The target is a sugar O-acetyltransferase from Lactobacillales.

Target sequence: MRTLDEAEKLRLAKLSIFDKINKGDWYQYSKEVELQKIVKNSSQKISEINDKAKENIDEARKLLEDFLPNLPQSSEIYFPIIALEYPNRFKVGENTFINSGLQIISAGKVKIGKNCFIGPNCQLFTPNHHARDVFLRREGWQYDGPIVIGNDCWLGGSVILLPGVSLGDDVVVGAGSVVTKSFPSHCIIAGNPARLIKNE

Starting minibinder sequence: MSEVAKKIAKRLSPEQVEEIKELKAELDKEDPDEIDKYDVLEAILIILGVDDEESFDLAMELVDEIAAKDDAEEVVEFVEQILEAQ

Predicted complex (target, then binder):
Amino acid sequence: MRTLDEAEKLRLAKLSIFDKINKGDWYQYSKEVELQKIVKNSSQKISEINDKAKENIDEARKLLEDFLPNLPQSSEIYFPIIALEYPNRFKVGENTFINSGLQIISAGKVKIGKNCFIGPNCQLFTPNHHARDVFLRREGWQYDGPIVIGNDCWLGGSVILLPGVSLGDDVVVGAGSVVTKSFPSHCIIAGNPARLIKNE
Amino acid sequence: MSEVAKKIAKRLSPEQVEEIKELKAELDKEDPDEIDKYDVLEAILIILGVDDEESFDLAMELVDEIAAKDDAEEVVEFVEQILEAQ
């Protein structure tokens, strides 16, 4: 489905890095100084925020507002935050609460809807490496699948969402689940891999 | 014709319409047994973008629409309906 032959590599070489990421195209992170600088800066900002939270939570929240200026005032993210590599590529709707330990590894976009509860230590991953070709994997080729979580969702603690997963509205995910594919609205899912649990 | 397909079509720029045409052409070349409806969902969401409240609401309708498809032919037909609604 996503080919990476020599013709495709030539096509990709002509594109800007965020055009490639936004279209789900292949790229090599190790060759992208701009991405590496963004991730390093985000890591430093997160370390500052987490350290401040140990002493003064209100000041840590002000630092968080600078890091995530589009986080709605009605929404909260609890500390510590483990990783949030691309703050301008992460969006959260109103009245959503995200518990401590959030880890987002992503150049792909991540969107969480309104009125969600996200349990502690949840992990959202957008990157894929080459699953079948060891030489392309060794060369560091990757692409991103975006993650979308609808409104009114509840993710239990330690839930993992894999690249390209979309959850509809009113989805409940059992703690410890690994969500490998998309699910429509009004589901309760759990497990690794997560599967529909019949309710009622 | 799907109401979700019409809503998507109304929102697409000419460039995005061309991207949907390219998606359709790729799907027409694939073995139907290898078409995963959630891969198609992901492709449409990449093209559409989920950058504001309107596109997010539409994305949620799209998730449910694609989930309701039973086979690859229904998914490919949905993509064609987006083009036909232009």
């Amino acid at each position: 489905m996503r080919t990476l032959d020599e013709a495709e590599k030539l096509r990709l070489a002509k594109l800007s890095i965020f055009d490639k990421i936004n279209k789900g195209d292949w790229y090599q992170y190790s060759k992208e100084v701009e991405l590496q600088k963004i991730v390093k800066n985000s890591s430093q900002k997160i370390s500052e925020i987490n350290d401040k939270a140990k002493e003064n939570i209100d000041e840590a929240r002000k630092l968080l507002e600078d890091f995530l200026p589009n986080l709605p005032q009605s929404s909260e993210i609890y500390f510590p935050i483990i990783a949030l590599e691309y703050p301008n590529r992460f969006k959260v709707g109103e009245n959503t609460f995200i518990n401590s330990g959030l880890q987002i590894i992503s150049a792909g976009k991540v969107k969480i809807g309104k009125n969600c509860f996200i349990g502690p230590n949840c992990q959202l991953f957008t990157p894929n490496h080459h699953a079948r070709d060891v030489f392309l994997r060794r060369e560091g080729w990757q692409y991103d699948g975006p993650i979308v979580i609808g409104n009114d969702c509840w993710l239990g603690g330690s839930v993992i969402l894999l690249p390209g997963v979309s959850l509809g509205d009113d989805v409940v995910v059992g703690a410890g689940s690994v969500v490998t594919k998309s699910f429509p609205s009004h589901c309760i899912i759990a497990g690794n891999p997560a599967r529909l649990i019949k309710n009622e | 014709m799907s109401e979700v397909a019409k809503k998507i079509a109304k929102r697409l720029s000419p460039e995005q319409v061309e991207e949907i045409k390219e998606l359709k052409a790729e799907l027409d070349k694939e073995d139907p047994d290898e078409i995963d409806k959630y891969d198609v969902l992901e492709a449409i969401l990449i093209i559409l973008g989920v950058d504001d409240e309107e596109s997010f609401d539409l994305a949620m309708e799209l998730v449910d629409e694609i989930a309701a498809k039973d086979d690859a032919e229904e998914v490919v037909e949905f993509v064609e309906q987006i083009l036909e609604a232009q």

All structures and binding outcomes here are computed predictions, not measurements.

## Mutant 1: position 41

The L41→N mutant is predicted to gain affinity over the starting design. Leucine and asparagine both only graze the target's S166 and S182, so contacts at this helix 3 position do not explain the gain. Elsewhere, binder L45 now meets target P146, and binder V63 meets target S166. The edit is carried forward.

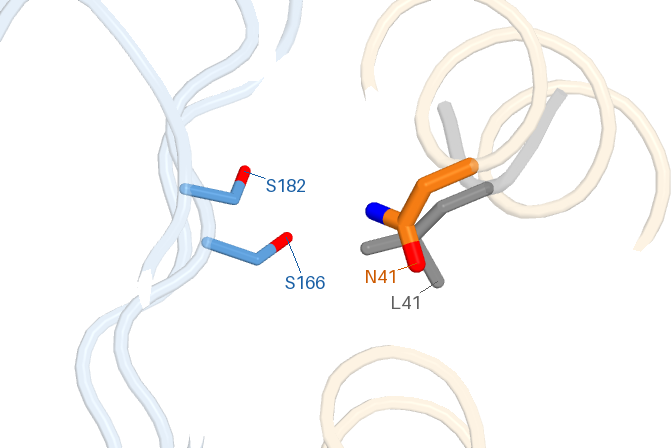
L41→N near target S166 and S182, with the old side chain gray, the new one orange and target residues blue. Dashes in these pictures mark polar contacts in a single prediction; some don't hold up in repeat predictions, and the text doesn't count them.

## Mutant 2: helix 3 and the loops

With D31→E + L45→T + G49→Q + D71→S in place, the target is predicted to be engaged better than by the best design so far. Where glycine made no steady contact, binder Q49 hydrogen-bonds to target K109 and the backbone of target N22. Binder T45 has only a light hold on target P146, where leucine rested, and positions 31 and 71 stay off the target. The glutamine is a plausible source of the gain, though it is not isolated here. All four edits are kept.

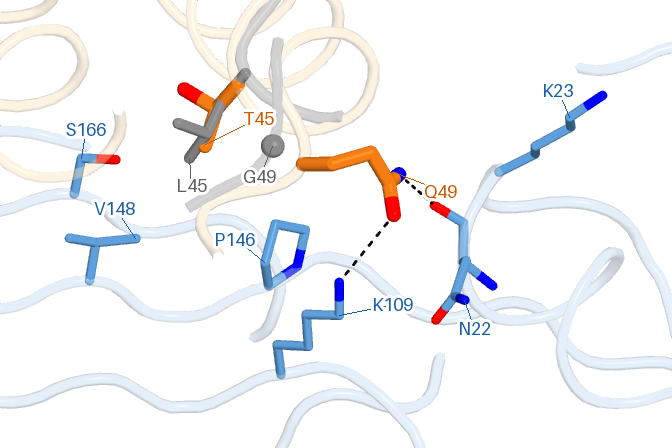
L45→T and G49→Q with target N22, K109 and P146.

## Mutant 3: smaller side chains

For Y38→A + Q49→N + F56→L + A67→G, predicted binding is far weaker than that of the best design so far. Binder F56 spans the target's K111, G113 and V148 to G150, whereas leucine reaches only K111. Binder N49 keeps a bond to target K109 but loses N22. Position 38 largely withdraws from target K181 and S182, and position 67 leaves target P184. The combined loss of coverage probably matters, and the edits are dropped.

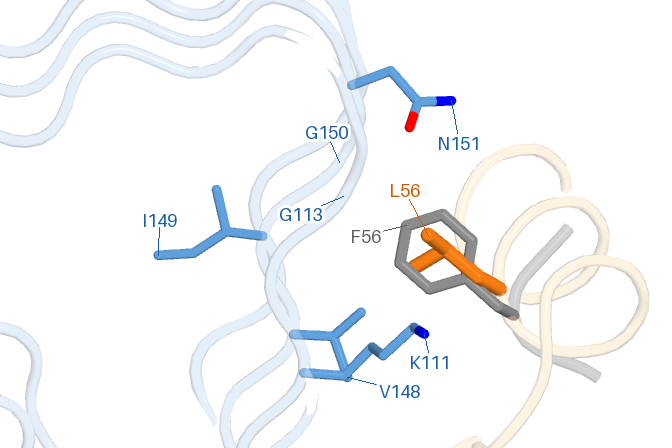
F56→L with target K111, G113, V148, I149 and G150.

## Mutant 4: helices 2, 3 and 4

Through E15→L + E42→T + I46→V + F56→P, predicted affinity falls sharply. The binder can no longer be placed reliably, so its new contacts are unknown. The replaced residues met the target at K23, G164, P146 and the patch around V148. Proline both removes the aromatic ring and may distort helix 4, but no single edit can be blamed. None is kept.

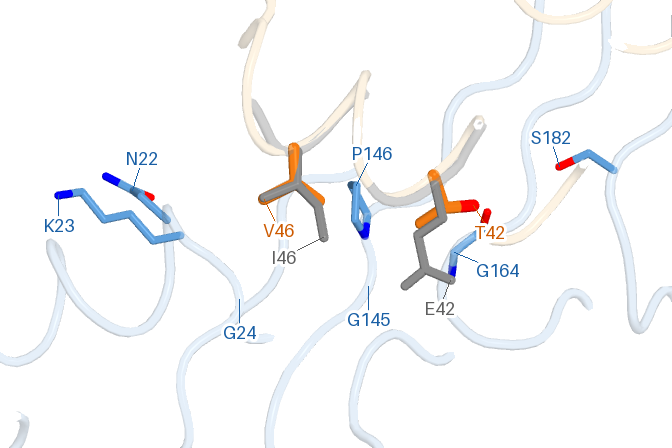
I46→V and E42→T laid onto the earlier design's pose, near target K23, P146 and G164.

## Mutant 5: position 64

The D64→Y mutant, built from the best design so far, is predicted to be much the weaker binder. Aspartate hydrogen-bonds to the side chain and backbone of target S185, while tyrosine leaves the whole binding mode uncertain. A bulky ring probably cannot reproduce that close polar fit. The edit is rejected.

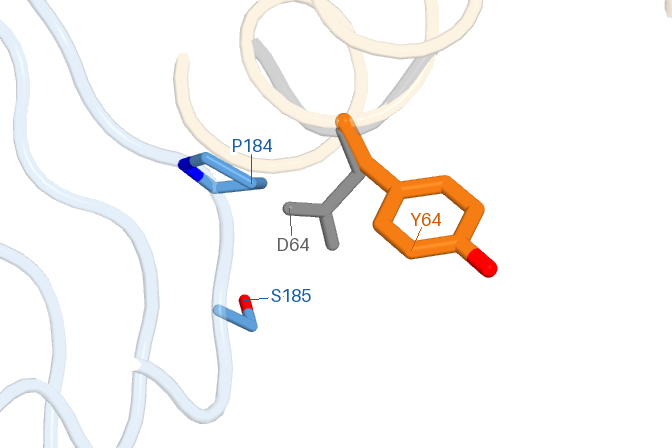
D64→Y beside target P184 and S185.

## Mutant 6: helix 3 into helix 4

The model suggests that E42→D + I46→G + D51→K + E53→D leaves affinity far lower than before. No dependable arrangement of the complex emerges. Glycine removes the side chain that lay against target K23 and P146, and lysine replaces the acid that paired with target K109. Lost packing and charge repulsion are both plausible causes, and the set is discarded.

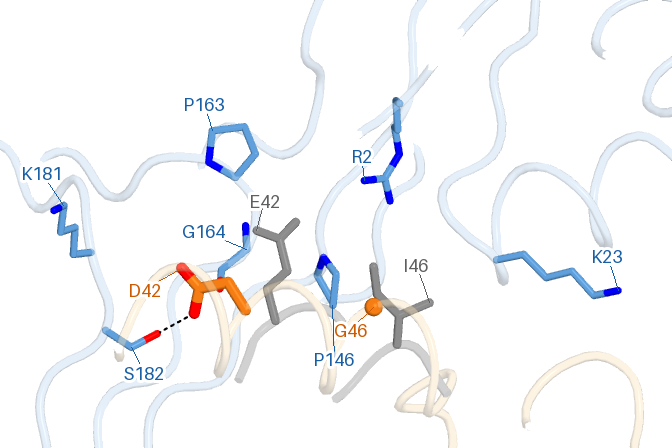
E42→D and I46→G near target K23, P146 and G164.

## Mutant 7: position 46

The I46→L mutant is expected to keep about the affinity of the best design so far. Both isomers rest against target K23 and P146, suggesting that this spot accepts either shape of hydrophobic side chain. The design retains isoleucine.

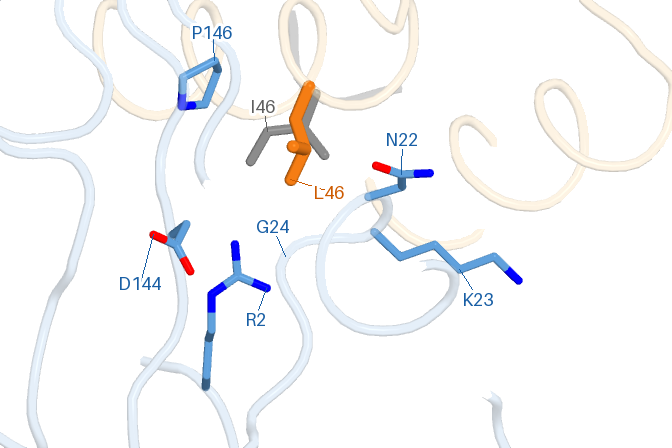
I46→L against target K23 and P146.

## Mutant 8: positions 15 and 67

With E15→A + A67→S in place, the modelled binder engages the target about as well as the best design so far. Serine touches target P184 as alanine did. Binder E15's salt bridge to target K23 disappears, while binder E42 and E53 gain bridges to target R2 and K114. The lost bridge may be dispensable or simply compensated. Neither edit is kept.

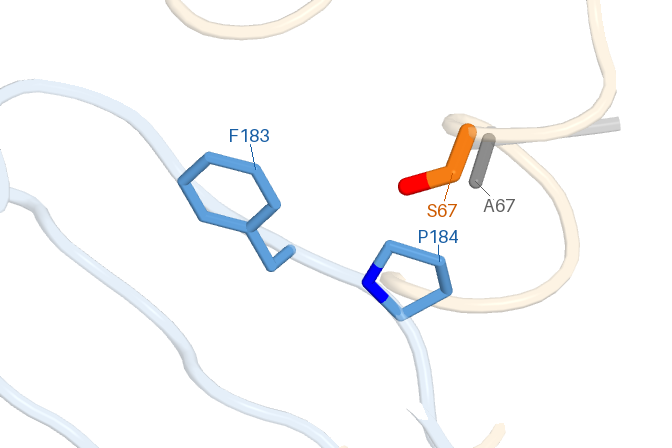
A67→S beside target F183 and P184.

## Mutant 9: position 63

For V63→I, predicted binding is on par with that of the best design so far. The larger side chain keeps target S166 and also reaches S182, but binder M60 loses target L167. These small shifts may cancel out, and valine stays.

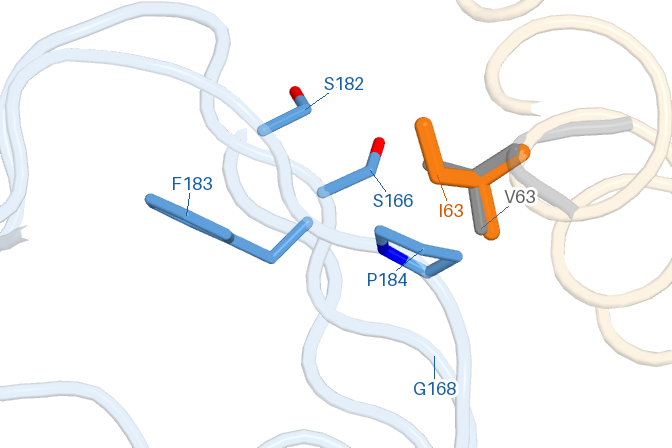
V63→I near target S166 and S182.

## Mutant 10: positions 11 and 64

When the binder is modified through R11→Y + D64→N, its predicted affinity rises. Asparagine preserves aspartate's hydrogen bonds to target S185, so this site appears not to need a negative charge. Neither residue at binder position 11 touches the target steadily. The contacts do not explain the gain or assign it to either edit. Both are carried forward.

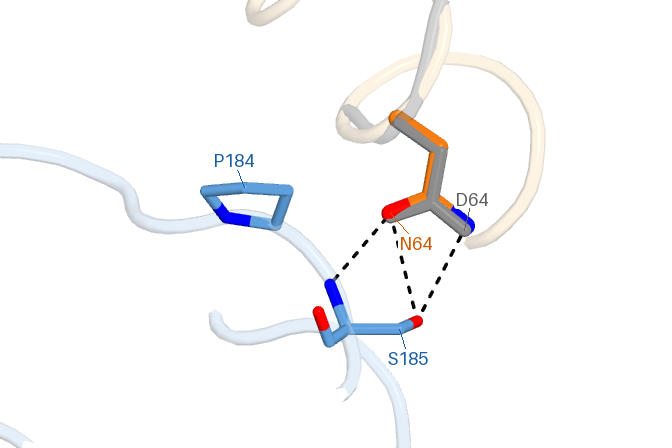
D64→N beside target P184 and S185.

## Mutant 11: position 49

Built from the best design so far, the Q49→L mutant is predicted to be the weaker binder. Leucine lies against target K109 and keeps the binder's backbone bond to it, but cannot make glutamine's side-chain hydrogen bonds to K109 and N22. Binder D51 also loses its salt bridge to target K109. This single edit suggests that polar bonding matters here, and glutamine stays.

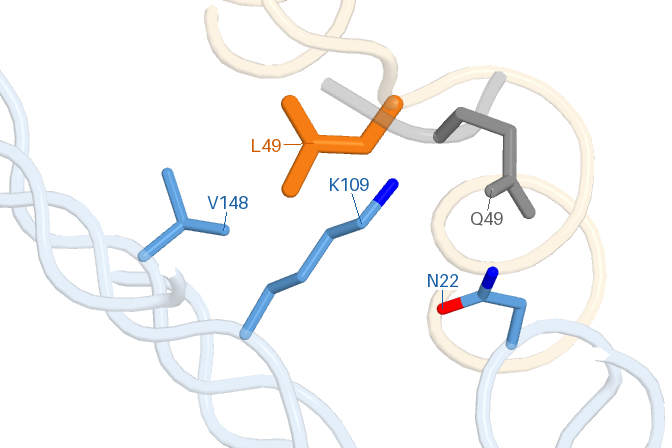
Q49→L near target N22 and K109.

## Mutant 12: position 19

The model suggests that E19→D leaves affinity about where it was. Aspartate forms a salt bridge with target K23, which glutamate only brushes in the best design so far. An exposed ion pair may add little because water competes for both charges. The edit is not adopted.

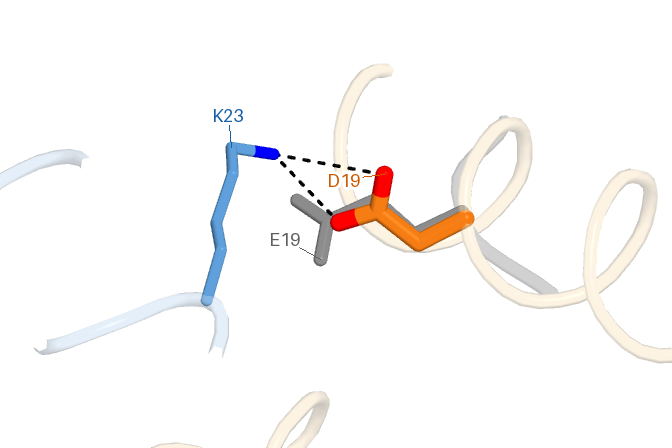
E19→D beside target K23.

## Mutant 13: along helix 4

The M60→S + V63→Y + N64→K + A67→K mutant is predicted to lose much of its affinity. Its position on the target becomes uncertain. Serine offers little to replace methionine's contacts around target V148 and G168, while larger residues take over the positions facing target S166, S185 and P184. Lost contact and crowding could both contribute. All four edits are dropped.

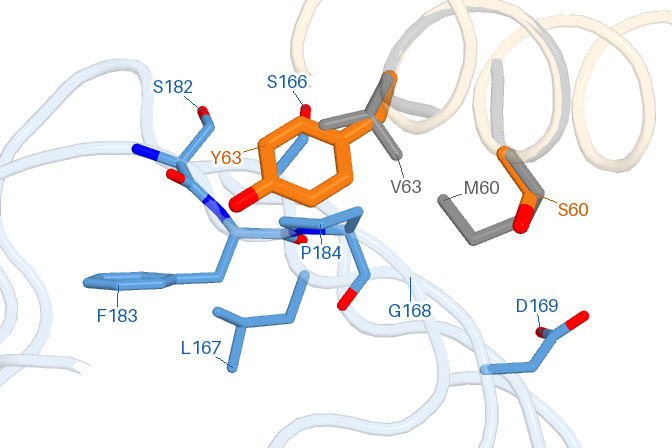
M60→S and V63→Y laid onto the earlier design's pose, near target S166, L167 and G168.

## Mutant 14: positions 15, 46, 56 and 67

With E15→Q + I46→L + F56→M + A67→L in place, the target is predicted to be engaged about as well as by the best design so far. Binder M56 retains target K111, V148 and G150 but gives up G113 and I149. Binder L67 extends to target S182 and F183, and binder L46 adds target N22. The salt bridge from position 15 is lost, and binder D51 switches from target K109 to K91. Gains may offset losses, so methionine alone is not shown to equal phenylalanine. The edits are not kept.

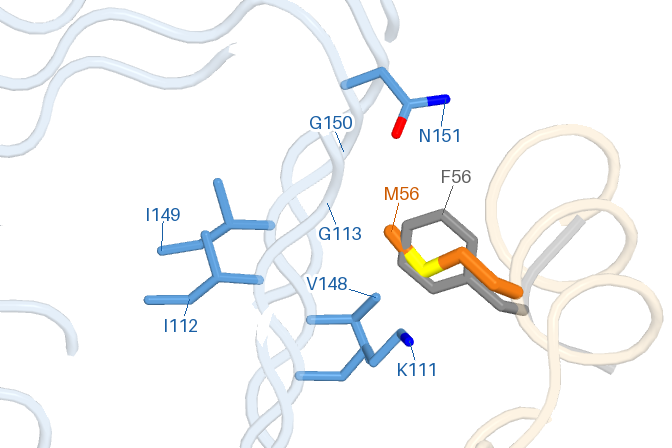
F56→M with target K111, V148 and G150.

## Mutant 15: positions 42, 45, 49 and 56

For E42→V + T45→I + Q49→H + F56→E, predicted binding is far weaker than that of the best design so far. The model finds no trustworthy placement. Glutamate puts a charge where phenylalanine covered the patch around target V148 and I149, and histidine may not reproduce glutamine's bonds to target N22 and K109. The effects cannot be separated, and the set is rejected.

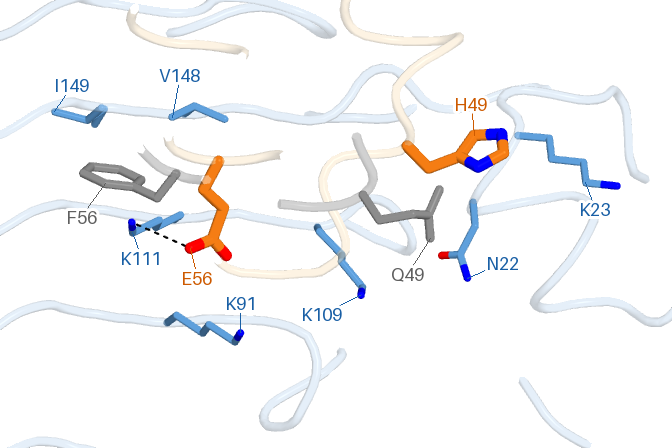
F56→E and Q49→H near target N22, K109, K111, V148 and I149.

## Mutant 16: position 60

Through M60→K, predicted affinity holds roughly steady. Lysine keeps target G150 and trades contacts with V148, L167 and G168 for a salt bridge to D169, while binder V50 picks up target V148. The ion pair may make up for the lost packing. Methionine stays.

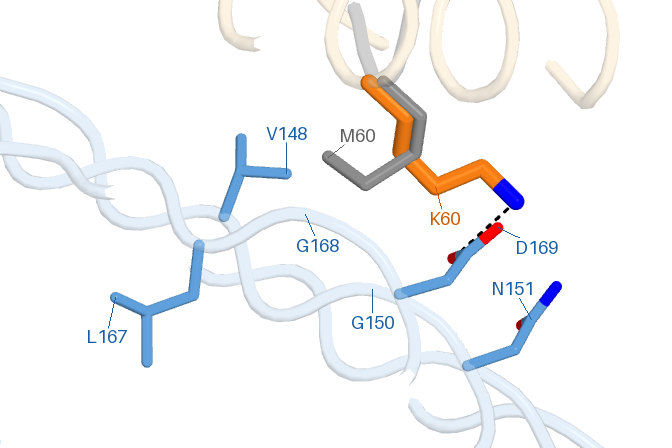
M60→K with target V148, G150 and D169.

## What the target wants

The best design overall is mutant 10, predicted to bind far better than the start. It carries R11→Y + D31→E + L41→N + L45→T + G49→Q + D64→N + D71→S.

Final sequence: MSEVAKKIAKYLSPEQVEEIKELKAELDKEEPDEIDKYDVNEAITIILQVDDEESFDLAMELVNEIAAKDSAEEVVEFVEQILEAQ

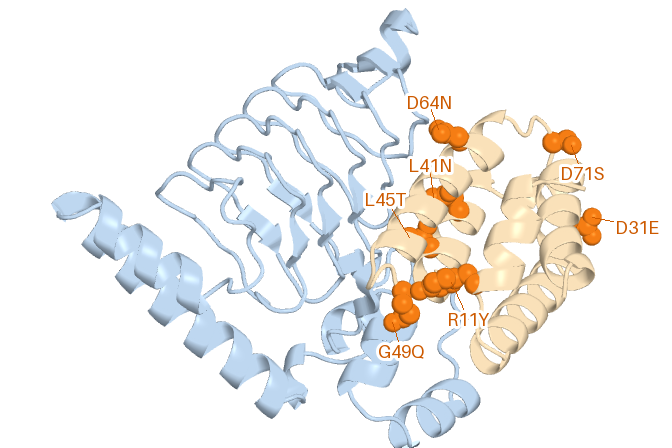
The final complex, with the target pale blue, the binder pale orange and side chains that differ from the start as orange spheres.

The predictions favor an interface carried by binder helices 3 and 4 and the loop between them. Position 56 suits a large hydrophobic residue, with phenylalanine giving the broadest coverage of target K111, G113 and V148 to G150. Position 46 takes isoleucine or leucine against target K23 and P146. Position 60 accepts a long side chain, either methionine or a lysine that reaches target D169. Valine or isoleucine serves at 63, and position 67 tolerates alanine, serine or leucine in the combinations tried.

Around this packing, the predictions favor polar residues of the right length: glutamine at 49 for target N22 and K109, and asparagine or aspartate at 64 for target S185. Asparagine is also favored at 41, where it hydrogen-bonds to target S166 in the final model. Salt bridges from positions 15 and 19 to target K23 appear to matter less.

The clearest edits to avoid are tyrosine at 64 and leucine at 49, each of which lowers predicted affinity on its own. Proline or glutamate at 56, glycine at 46, lysine at 51 and shrinking several contact residues at once are also suspect, though the evidence comes only from combined edits.